# Side-chain swaps in a minibinder against an Aeromonas DUF6950 protein

The target was a DUF6950 domain-containing protein from Aeromonas.

Target sequence: MELHELIEQYRGQFRSPSTCDCLSMILHYLGDDIHIEQIAGRYKTQRGAFRTIPKLTGYPSIDDYLKQHCEPVTPLFCRDGDIVIAQGHIAIIAGGYLFGVITNFDGFEQFGYKSFDITSLNTTGVYIFRKR

Starting binder sequence: QRYTQAEIDELRALSAERIRVENRLDAEADEDATASDEVSDEEVEDAISNLFWSLEPEGATPAQLLRYQRNWIERRAAQ

The two are predicted to dock like this:
């Protein structure tokens, strides 16, 4: 799926675990229909995802999955379409922003843009991957 | 951002309650999961850390953070 099409599909959507969240978005982006179907409906929270997805897929973490399906990228060479993993959160670089799930004060989470500083991407625990 | 002790205590209590709601929701989706009211201090600290990560770049104040957690629980505890 192209980055523009992915963003158009997700922007403004409310987060729904296992069907419309950062992980399911990334699987859609990579075209991994097998794992999309495998995880759908199998967790209701992020913590539930950490417990359940390794049992379902055999990947211990999203980092291990991305290492096999994507190319690692050093922060200085990041570009639109690159996947950023930080502190259990997943986002995609788009137009100088991070696109992913953001919070609002009504207690909902929605897909949108948040600003970032490129130097924050060169921080321990932050990993960047590029779709093949 | 500097939190008072009362704000920290409330944030911990709300985060523990959120974890209980999450555990019940996940027990509905995962047959191996058990709905438990027991919440460890480590789970609470991890939940708070994740919340700071998701909100702190946006400049959330202590009041805003507490309001988000309360609203999150309220909307989902009604299910």
């Amino acid at each position: 799926m192209e980055l523009h099409e992915l963003i158009e599909q997700y922007r403004g959507q409310f987060r729904s675990p296992s069907t419309c969240d950062c992980l399911s978005m990334i699987l859609h982006y990579l075209g991994d229909d097998i794992h999309i179907e495998q995880i759908a409906g199998r967790y209701k929270t992020q913590r539930g995802a950490f417990r359940t997805i390794p049992k379902l897929t055999g990947y211990p973490s999203i980092d291990d999955y991305l290492k096999q399906h994507c190319e690692p990228v050093t922060p200085l060479f990041c570009r639109d379409g690159d996947i950023v993993i930080a502190q259990g959160h997943i986002a995609i670089i788009a137009g100088g922003y991070l696109f992913g799930v953001i919070t609002n004060f009504d207690g909902f989470e929605q897909f949108g843009y948040k600003s970032f500083d490129i130097t924050s991407l060169n921080t321990t625990g932050v990993y960047i991957f590029r779709k093949r | 951002q500097r939190y008072t002790q009362a704000e920290i205590d409330e944030l911990r209590a709300l985060s523990a309650e959120r974890i209980r709601v999450e555990n019940r929701l996940d027990a509905e989706a995962d047959e191996d999961a058990t709905a438990s009211d027991e919440v460890s201090d480590e789970e609470v600290e991890d939940a708070i850390s994740n919340l700071f990560w998701s909100l702190e770049p946006e400049g959330a104040t202590p009041a805003q953070l507490l309001r988000y957690q309360r609203n999150w629980i309220e909307r989902r505890a009604a299910q």

All structures and binding outcomes here were predicted by a model, and none was measured in an assay.

## 1. D32→L and S54→F

The first mutant put hydrophobic side chains at binder D32, in a loop, and S54, in helix 2. Neither residue had known partners, because the model could not place the starting binder reliably. The swaps were predicted to be tolerated, with little change in rank. The mutant's position was equally uncertain, and the starting design remained the baseline.

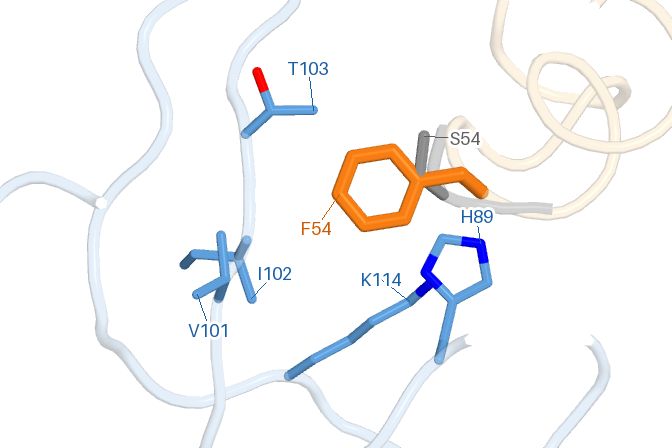
S54→F near target H89, T103 and K114, with the old side chain gray, the new one orange and target residues blue. Throughout, dashed lines are the polar contacts of just the one model drawn; the description keeps to bonds found in a majority of the models.

## 2. D26→V, R67→Q and Y68→F

These swaps removed a charge from helix 1, and a charge and a hydroxyl from helix 3, all at positions without established contacts. The mutant ranked worse and was dropped. It had no dependable placement from which to read a cause.

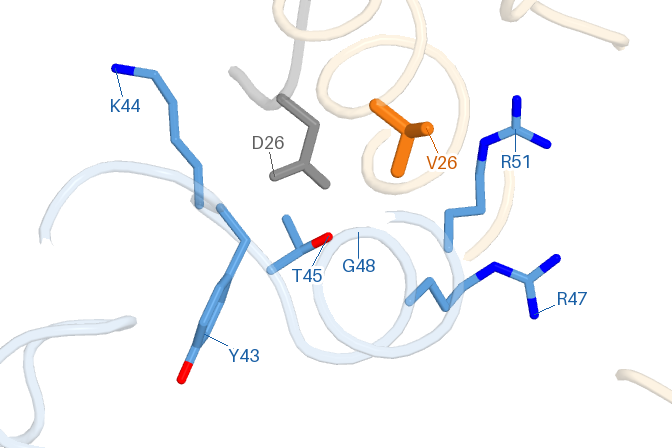
D26→V near target K44, T45 and R51.

## 3. D26→S and S54→Q

Binder D26 became small and neutral, while S54 became a longer amide. Their partners were still unknown. Computed binding went down, so the baseline stood. The docking remained too uncertain to implicate either swap.

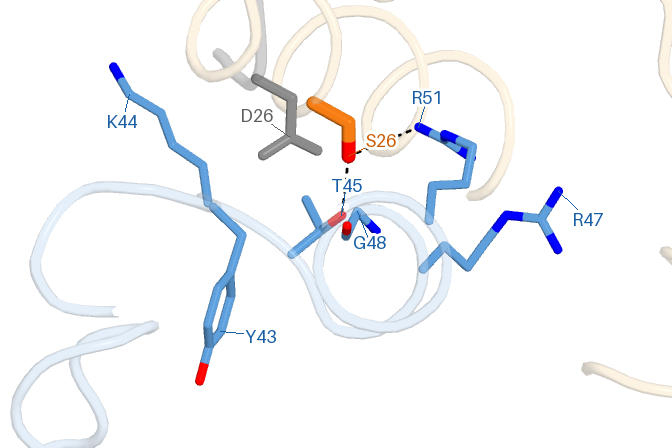
D26→S near target K44, T45 and R51.

## 4. D32→F, W53→S and E58→H

Two loop acids gave way to rings, and helix 2 lost its tryptophan. None had an assignable partner. The combination was predicted to be damaging and was discarded, again without a trustworthy interface to explain why.

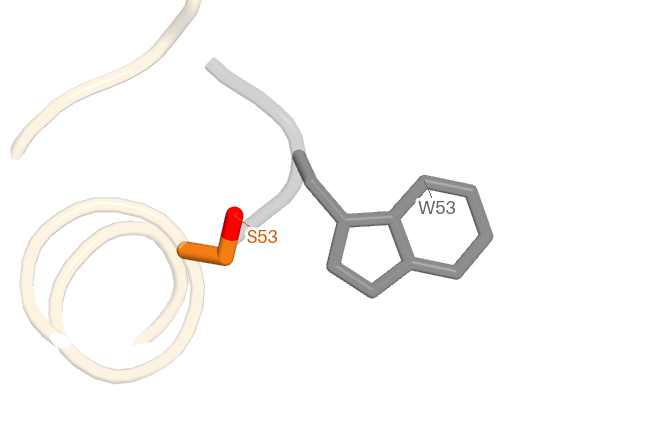
W53→S, with the old binder laid onto the new pose and no target residue close enough to draw.

## 5. E22→R

This swap reversed a charge in helix 1, at a residue whose contacts were undetermined. The mutant ranked worse and was set aside. The model could not settle its position, so the reason stayed open.

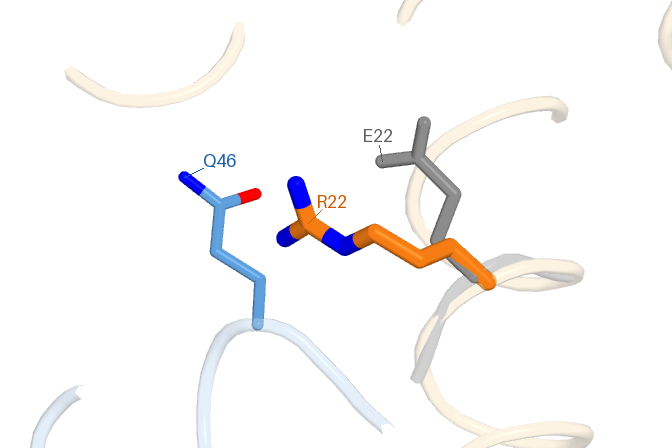
E22→R near target Q46, with the old binder laid onto the new pose.

## 6. S49→N, N50→Y and P57→F

Two small polar residues in helix 2 were enlarged, and a proline in the following loop became aromatic. None had a defined partner. Computed binding went up, and the mutant became the baseline.

The binder now docked in an interpretable way. Its Y50 lay against target Q46, F50, G88 and H89, and its backbone hydrogen-bonded to H89. Binder N49 and F57 made no consistent contacts. The tyrosine ring may have supplied an anchor, but removing proline also frees the backbone, and the swaps were not tested separately.

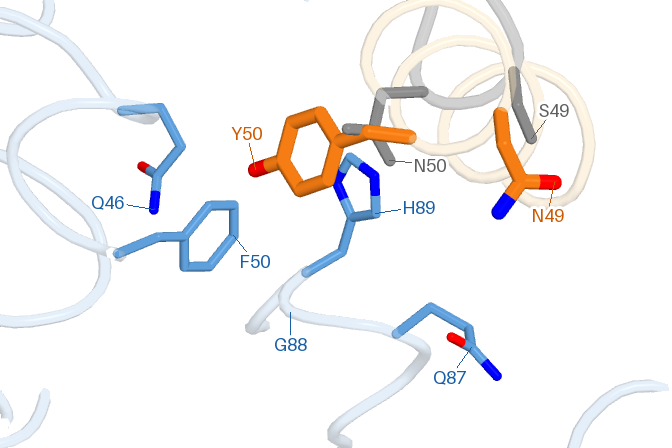
N50→Y and S49→N beside target Q46, F50, Q87, G88 and H89.

## 7. E43→D

Binder E43, in helix 2, formed a salt bridge with target R47. Shortening it to aspartate was predicted to be tolerated, with no clear gain, and the baseline was kept. D43 preserved the bridge, while binder F57 and E58 picked up contacts with target K114. The length of this acid apparently mattered little.

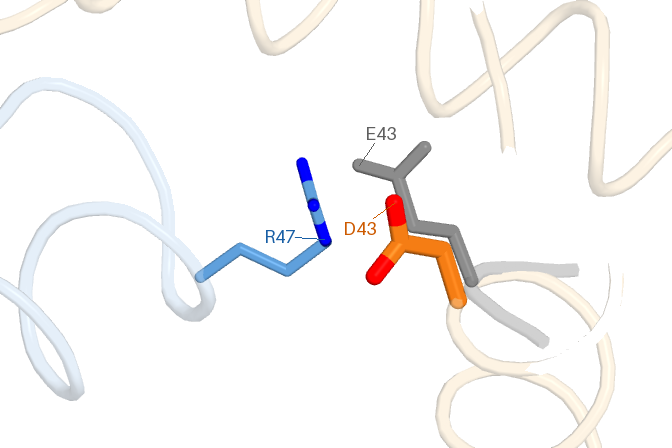
E43→D beside target R47.

## 8. E43→N and Q64→E

Here the acid paired with target R47 became a neutral amide. Binder Q64, which rested against target F105 from helix 3, became an acid. The pair was predicted to be advantageous, and both swaps entered the baseline.

N43 only grazed R47, and E64 stayed against F105. Binder D37 now formed salt bridges with target R47 and R51, and the backbone of binder A35 bonded to R51. Meanwhile, binder R18 lost its bridge to target E109, and binder N23 its hydrogen bond to R47. Neutralizing position 43 may have freed R47 for a better-placed acid.

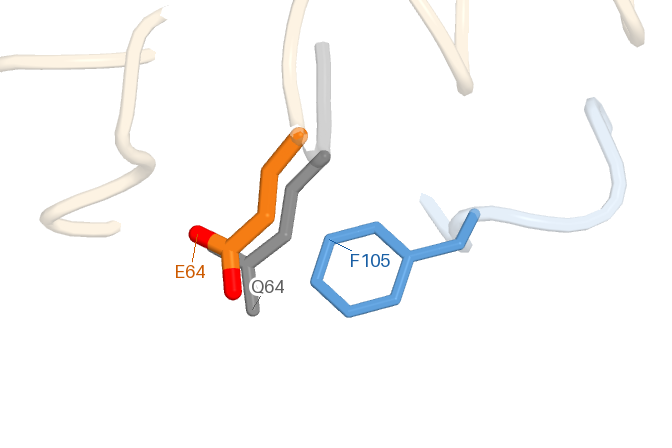
Q64→E beside target F105.

## 9. E64→Q

This mutant restored glutamine at binder position 64, where glutamate touched target F105. It ranked about the same, so E64 stayed in the baseline. Q64 also lay against F105, joined by binder A60 and Y68. Since the charge here made little difference, the preceding gain probably came from E43→N.

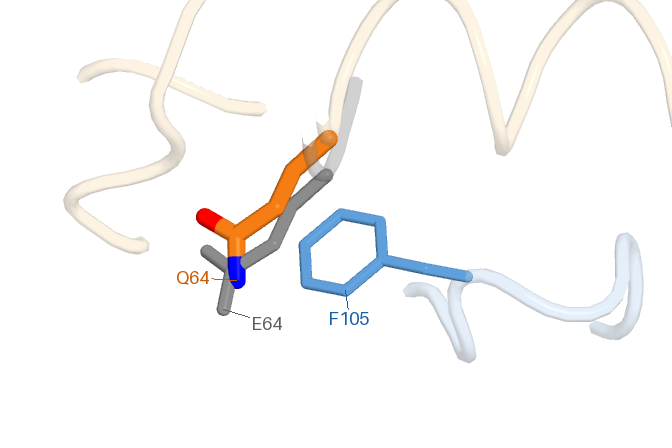
E64→Q beside target F105.

## 10. D26→N

Binder D26, in helix 1, hydrogen-bonded to the backbone of target K44, T45 and G48 and to the T45 side chain. It also formed a salt bridge with target R51. With the corresponding amide in its place, computed binding went down, and aspartate was retained.

N26 kept the bonds to K44 and T45 but lost the G48 bond and the bridge. Target G48 and R51 lie near the start of a helix, where free backbone NH groups welcome a negative charge. The carboxylate probably served both those groups and the arginine.

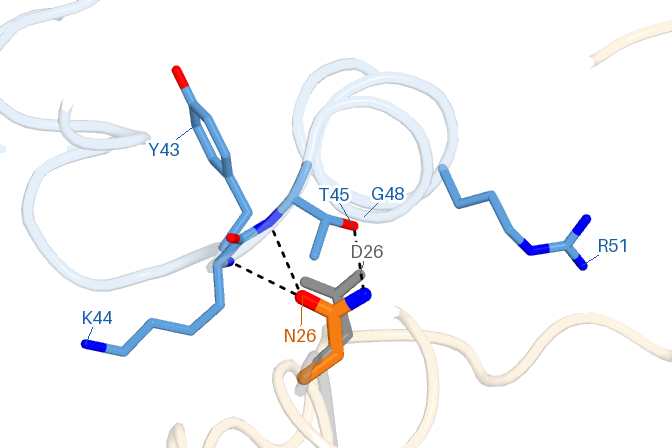
D26→N among target K44, T45, G48 and R51.

## 11. W53→Q

The tryptophan in helix 2 covered target A86, Q87 and V126. Exchanging it for glutamine was predicted to be damaging, and the swap was rejected.

Q53 reached only Q87, and the binder shifted. Its L55 moved against target A86 and H89, while its Y50 lost contact with target F50 and its backbone bond to H89. A flexible polar side chain was probably a poor substitute for a broad ring on this partly hydrophobic patch.

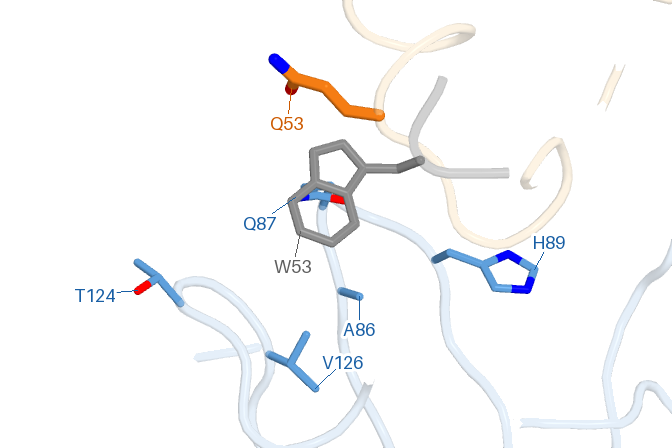
W53→Q near target A86, Q87, H89 and V126.

## 12. D37→S

From its loop, binder D37 formed salt bridges with target R47 and R51. The serine mutant ranked worse, leaving the baseline unchanged. S37 managed only a hydrogen bond to R51. A short, neutral hydroxyl presumably could not replace a carboxylate shared between neighboring arginines.

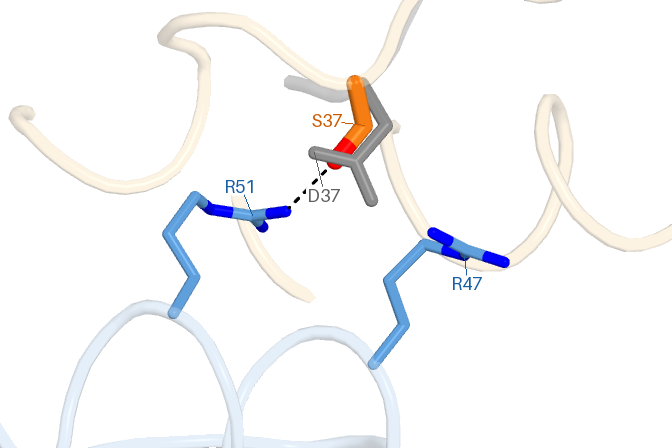
D37→S beside target R47 and R51.

## 13. Y68→F

Binder Y68, in helix 3, touched target T103, G107 and E109 and hydrogen-bonded to E109. The swap removed only its hydroxyl. Computed binding went up sharply, and this mutant became the baseline.

F68 settled against target T103, N104 and F105. Elsewhere, binder W53 reached target L98, binder N49 met target Q87, and the backbone of binder F52 bonded to target K114. Some contacts disappeared, including that of binder Y50 with target F50. Released from E109, the ring may have found a better seat beside F105. The same swap had appeared in mutant 2, but alongside other changes and in a binder with no established docking.

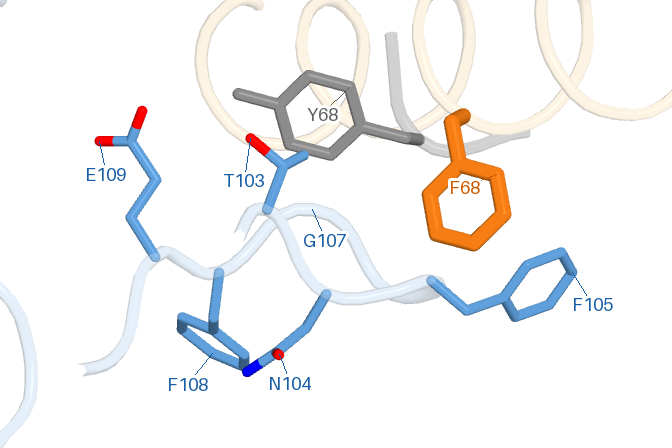
Y68→F among target T103, N104, F105 and E109.

## 14. S54→D, E56→A and R75→H

Binder S54 and E56 made backbone-to-backbone hydrogen bonds with target T103 and S115, respectively, and S54 also bonded to the T103 side chain. Binder R75, in helix 3, bonded to the backbone of target D106 and lay along G107 and F108. The mutant ranked far worse and was discarded.

D54 left T103 for target H89 and a salt bridge with K114. A56 had no lasting contact, and H75 kept D106 and F108 but lost G107. The new bridge probably did not repay the lost backbone pairing, although no single swap could be blamed.

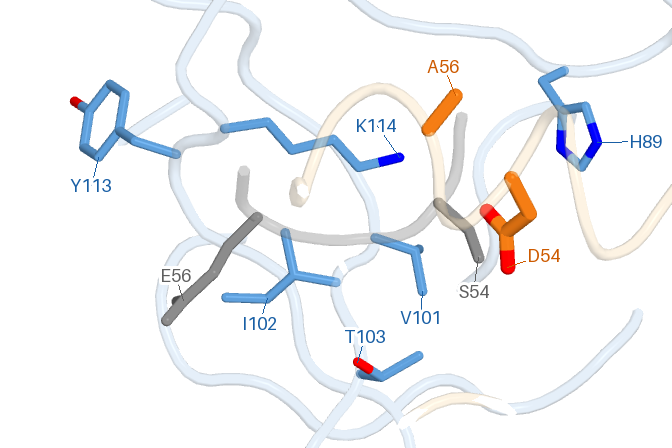
S54→D and E56→A near target H89, T103 and K114.

## 15. F52→Q, E56→L and R76→Q

The backbones of binder F52 and E56 bonded to target K114 and S115, respectively. Binder R76, in helix 3, bonded to the backbone of target G107 and formed a salt bridge with E109. Together the swaps were predicted to be severely damaging, and none was kept.

All the new residues lacked stable contacts, and binder W53 lost target H89. Removing the arginine's charge could explain the missing bridge. The lost backbone bonds suggested that the region around the end of helix 2 had also moved.

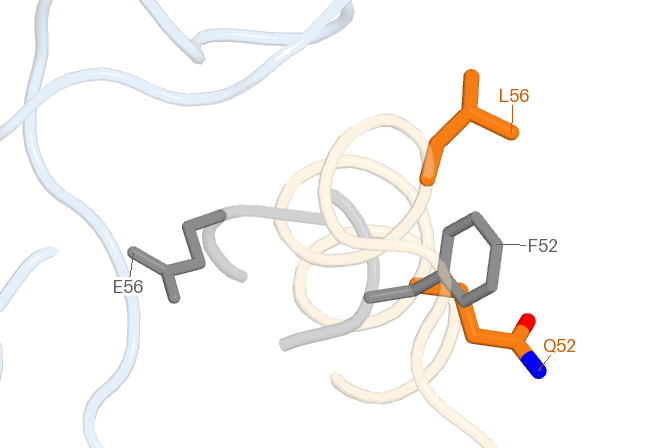
E56→L and F52→Q, with the old binder laid onto the new pose and no target residue close enough to draw.

## 16. A29→D

Binder A29, in helix 1, sat against target Y43 and K44. Placing an acid there sent computed binding down steeply, so alanine stayed.

D29 formed a salt bridge with K44 but lost Y43, and binder D37 no longer nestled against target R47 and R51. The site probably suited a small nonpolar group, and a larger, charged one may have disturbed the surrounding fit.

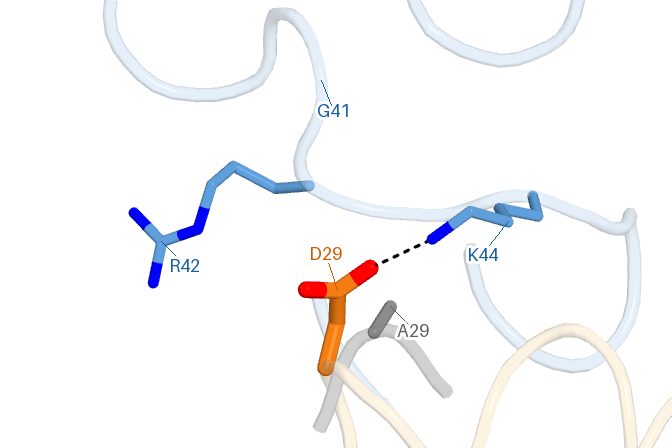
A29→D near target G41, R42 and K44, with the old binder laid onto the new pose.

## 17. L25→Y and N43→Y

Binder L25, in helix 1, leaned on target K44 and T45, while the backbone of binder N43 bonded to target R47. Both became tyrosine. The mutant ranked far worse and was dropped. The model could no longer place the binder reliably, so crowding by either ring was only a possible explanation.

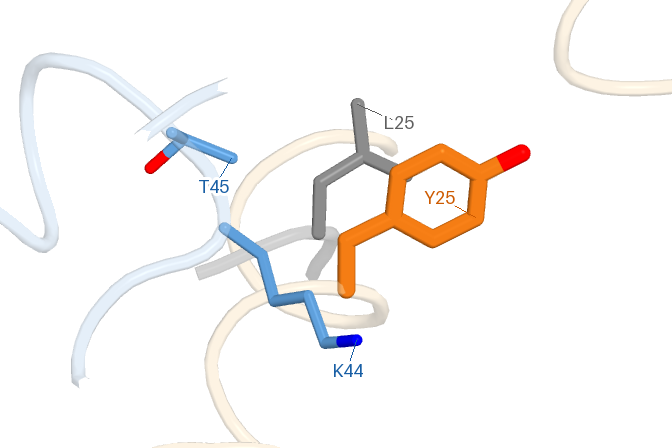
L25→Y beside target K44 and T45.

## 18. L55→M and F68→M

Binder L55, in the loop after helix 2, bonded through its backbone to target K114. Binder F68 lay against target T103, N104 and F105. Methionine at both positions was predicted to be damaging, and the baseline held.

M55 merely brushed target I102, T103 and K114, while M68 kept T103 and F105 but lost N104. A flexible chain may have filled this site less well than a phenyl ring, though the loop swap could equally have been responsible.

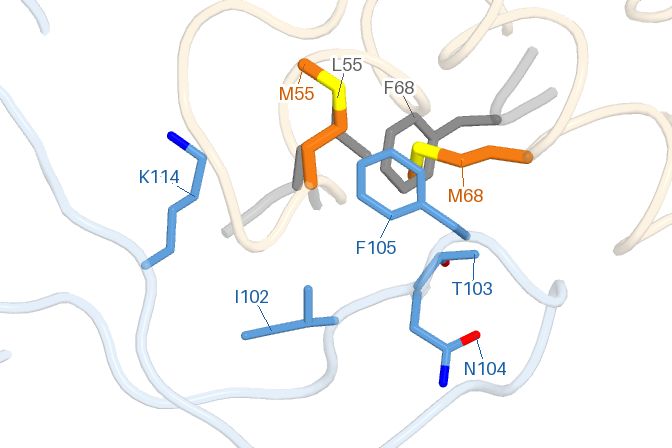
F68→M and L55→M near target I102, T103, N104, F105 and K114.

## 19. A47→F, F52→I and E58→D

In helix 2, binder A47 skimmed target R47, and the backbone of F52 bonded to target K114. In the loop, binder E58 touched target F116 and hydrogen-bonded to S120 and the D117 backbone. Computed binding went down markedly, and the swaps were rejected.

F47 rested against target R47, but I52 had no persistent contact. D58 turned to target I102, T103 and K114, and binder W53 lost target L98 and S120. The shorter acid may have failed to reach its old partners, or the helix swaps may have displaced the loop.

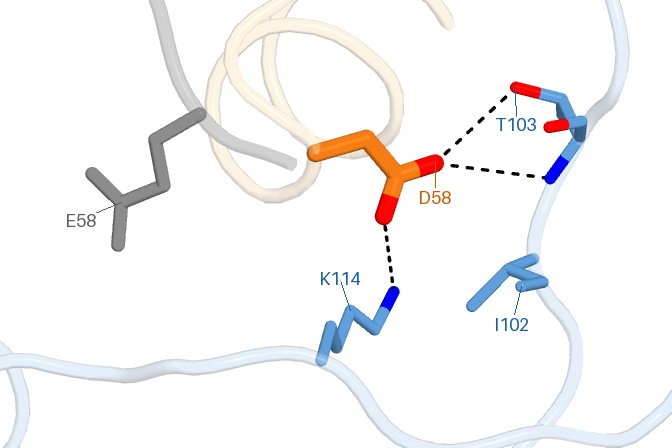
E58→D near target I102, T103 and K114, with the old binder laid onto the new pose.

## The final design

Mutant 13 was the best overall, carrying E43→N, S49→N, N50→Y, P57→F, Q64→E and Y68→F. It ranked far better than the start, and its interface was predicted with confidence.

Final binder sequence: QRYTQAEIDELRALSAERIRVENRLDAEADEDATASDEVSDENVEDAINYLFWSLEFEGATPAELLRFQRNWIERRAAQ

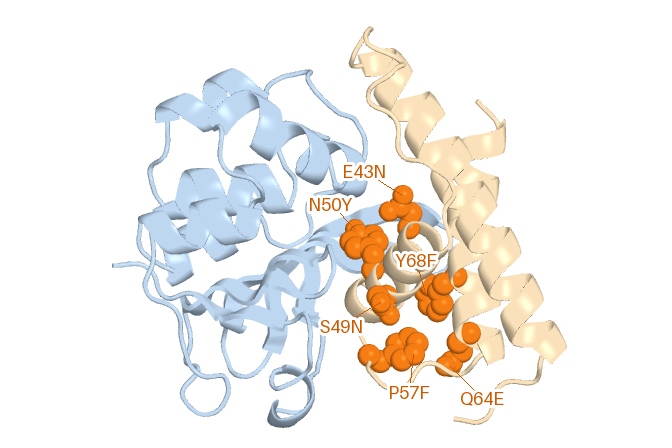
The whole final complex, with the target pale blue, the binder pale orange and side chains that differ from the start as orange spheres.

## What the target wants from a binder

The predictions favored well-placed acids facing target R47 and R51. Single swaps supported aspartate at binder positions 26 and 37, and binder E22 also paired with R47. Nearby, position 43 did better as a neutral asparagine, and position 29 as alanine.

Aromatic side chains were favored elsewhere: binder W53 over target A86, H89, L98, L121 and V126, and F68, without a hydroxyl, against target T103 to F105. Binder Y50 lay against target Q46, G88 and H89, though its contribution was never isolated.

Binder residues 52 to 58 supplied hydrogen bonds, many through the backbone, to target T103, K114, S115, D117 and S120. Binder R75 and R76 engaged the target's D106 to E109 stretch. Both regions seemed worth preserving, although much of that evidence came from combined swaps.

The predictions argued against neutralizing D26 or D37, shrinking W53, or putting tyrosines at both 25 and 43. They also argued against adding an acid merely because a target lysine was near, since new salt bridges to K44 and K114 appeared in mutants that ranked far worse.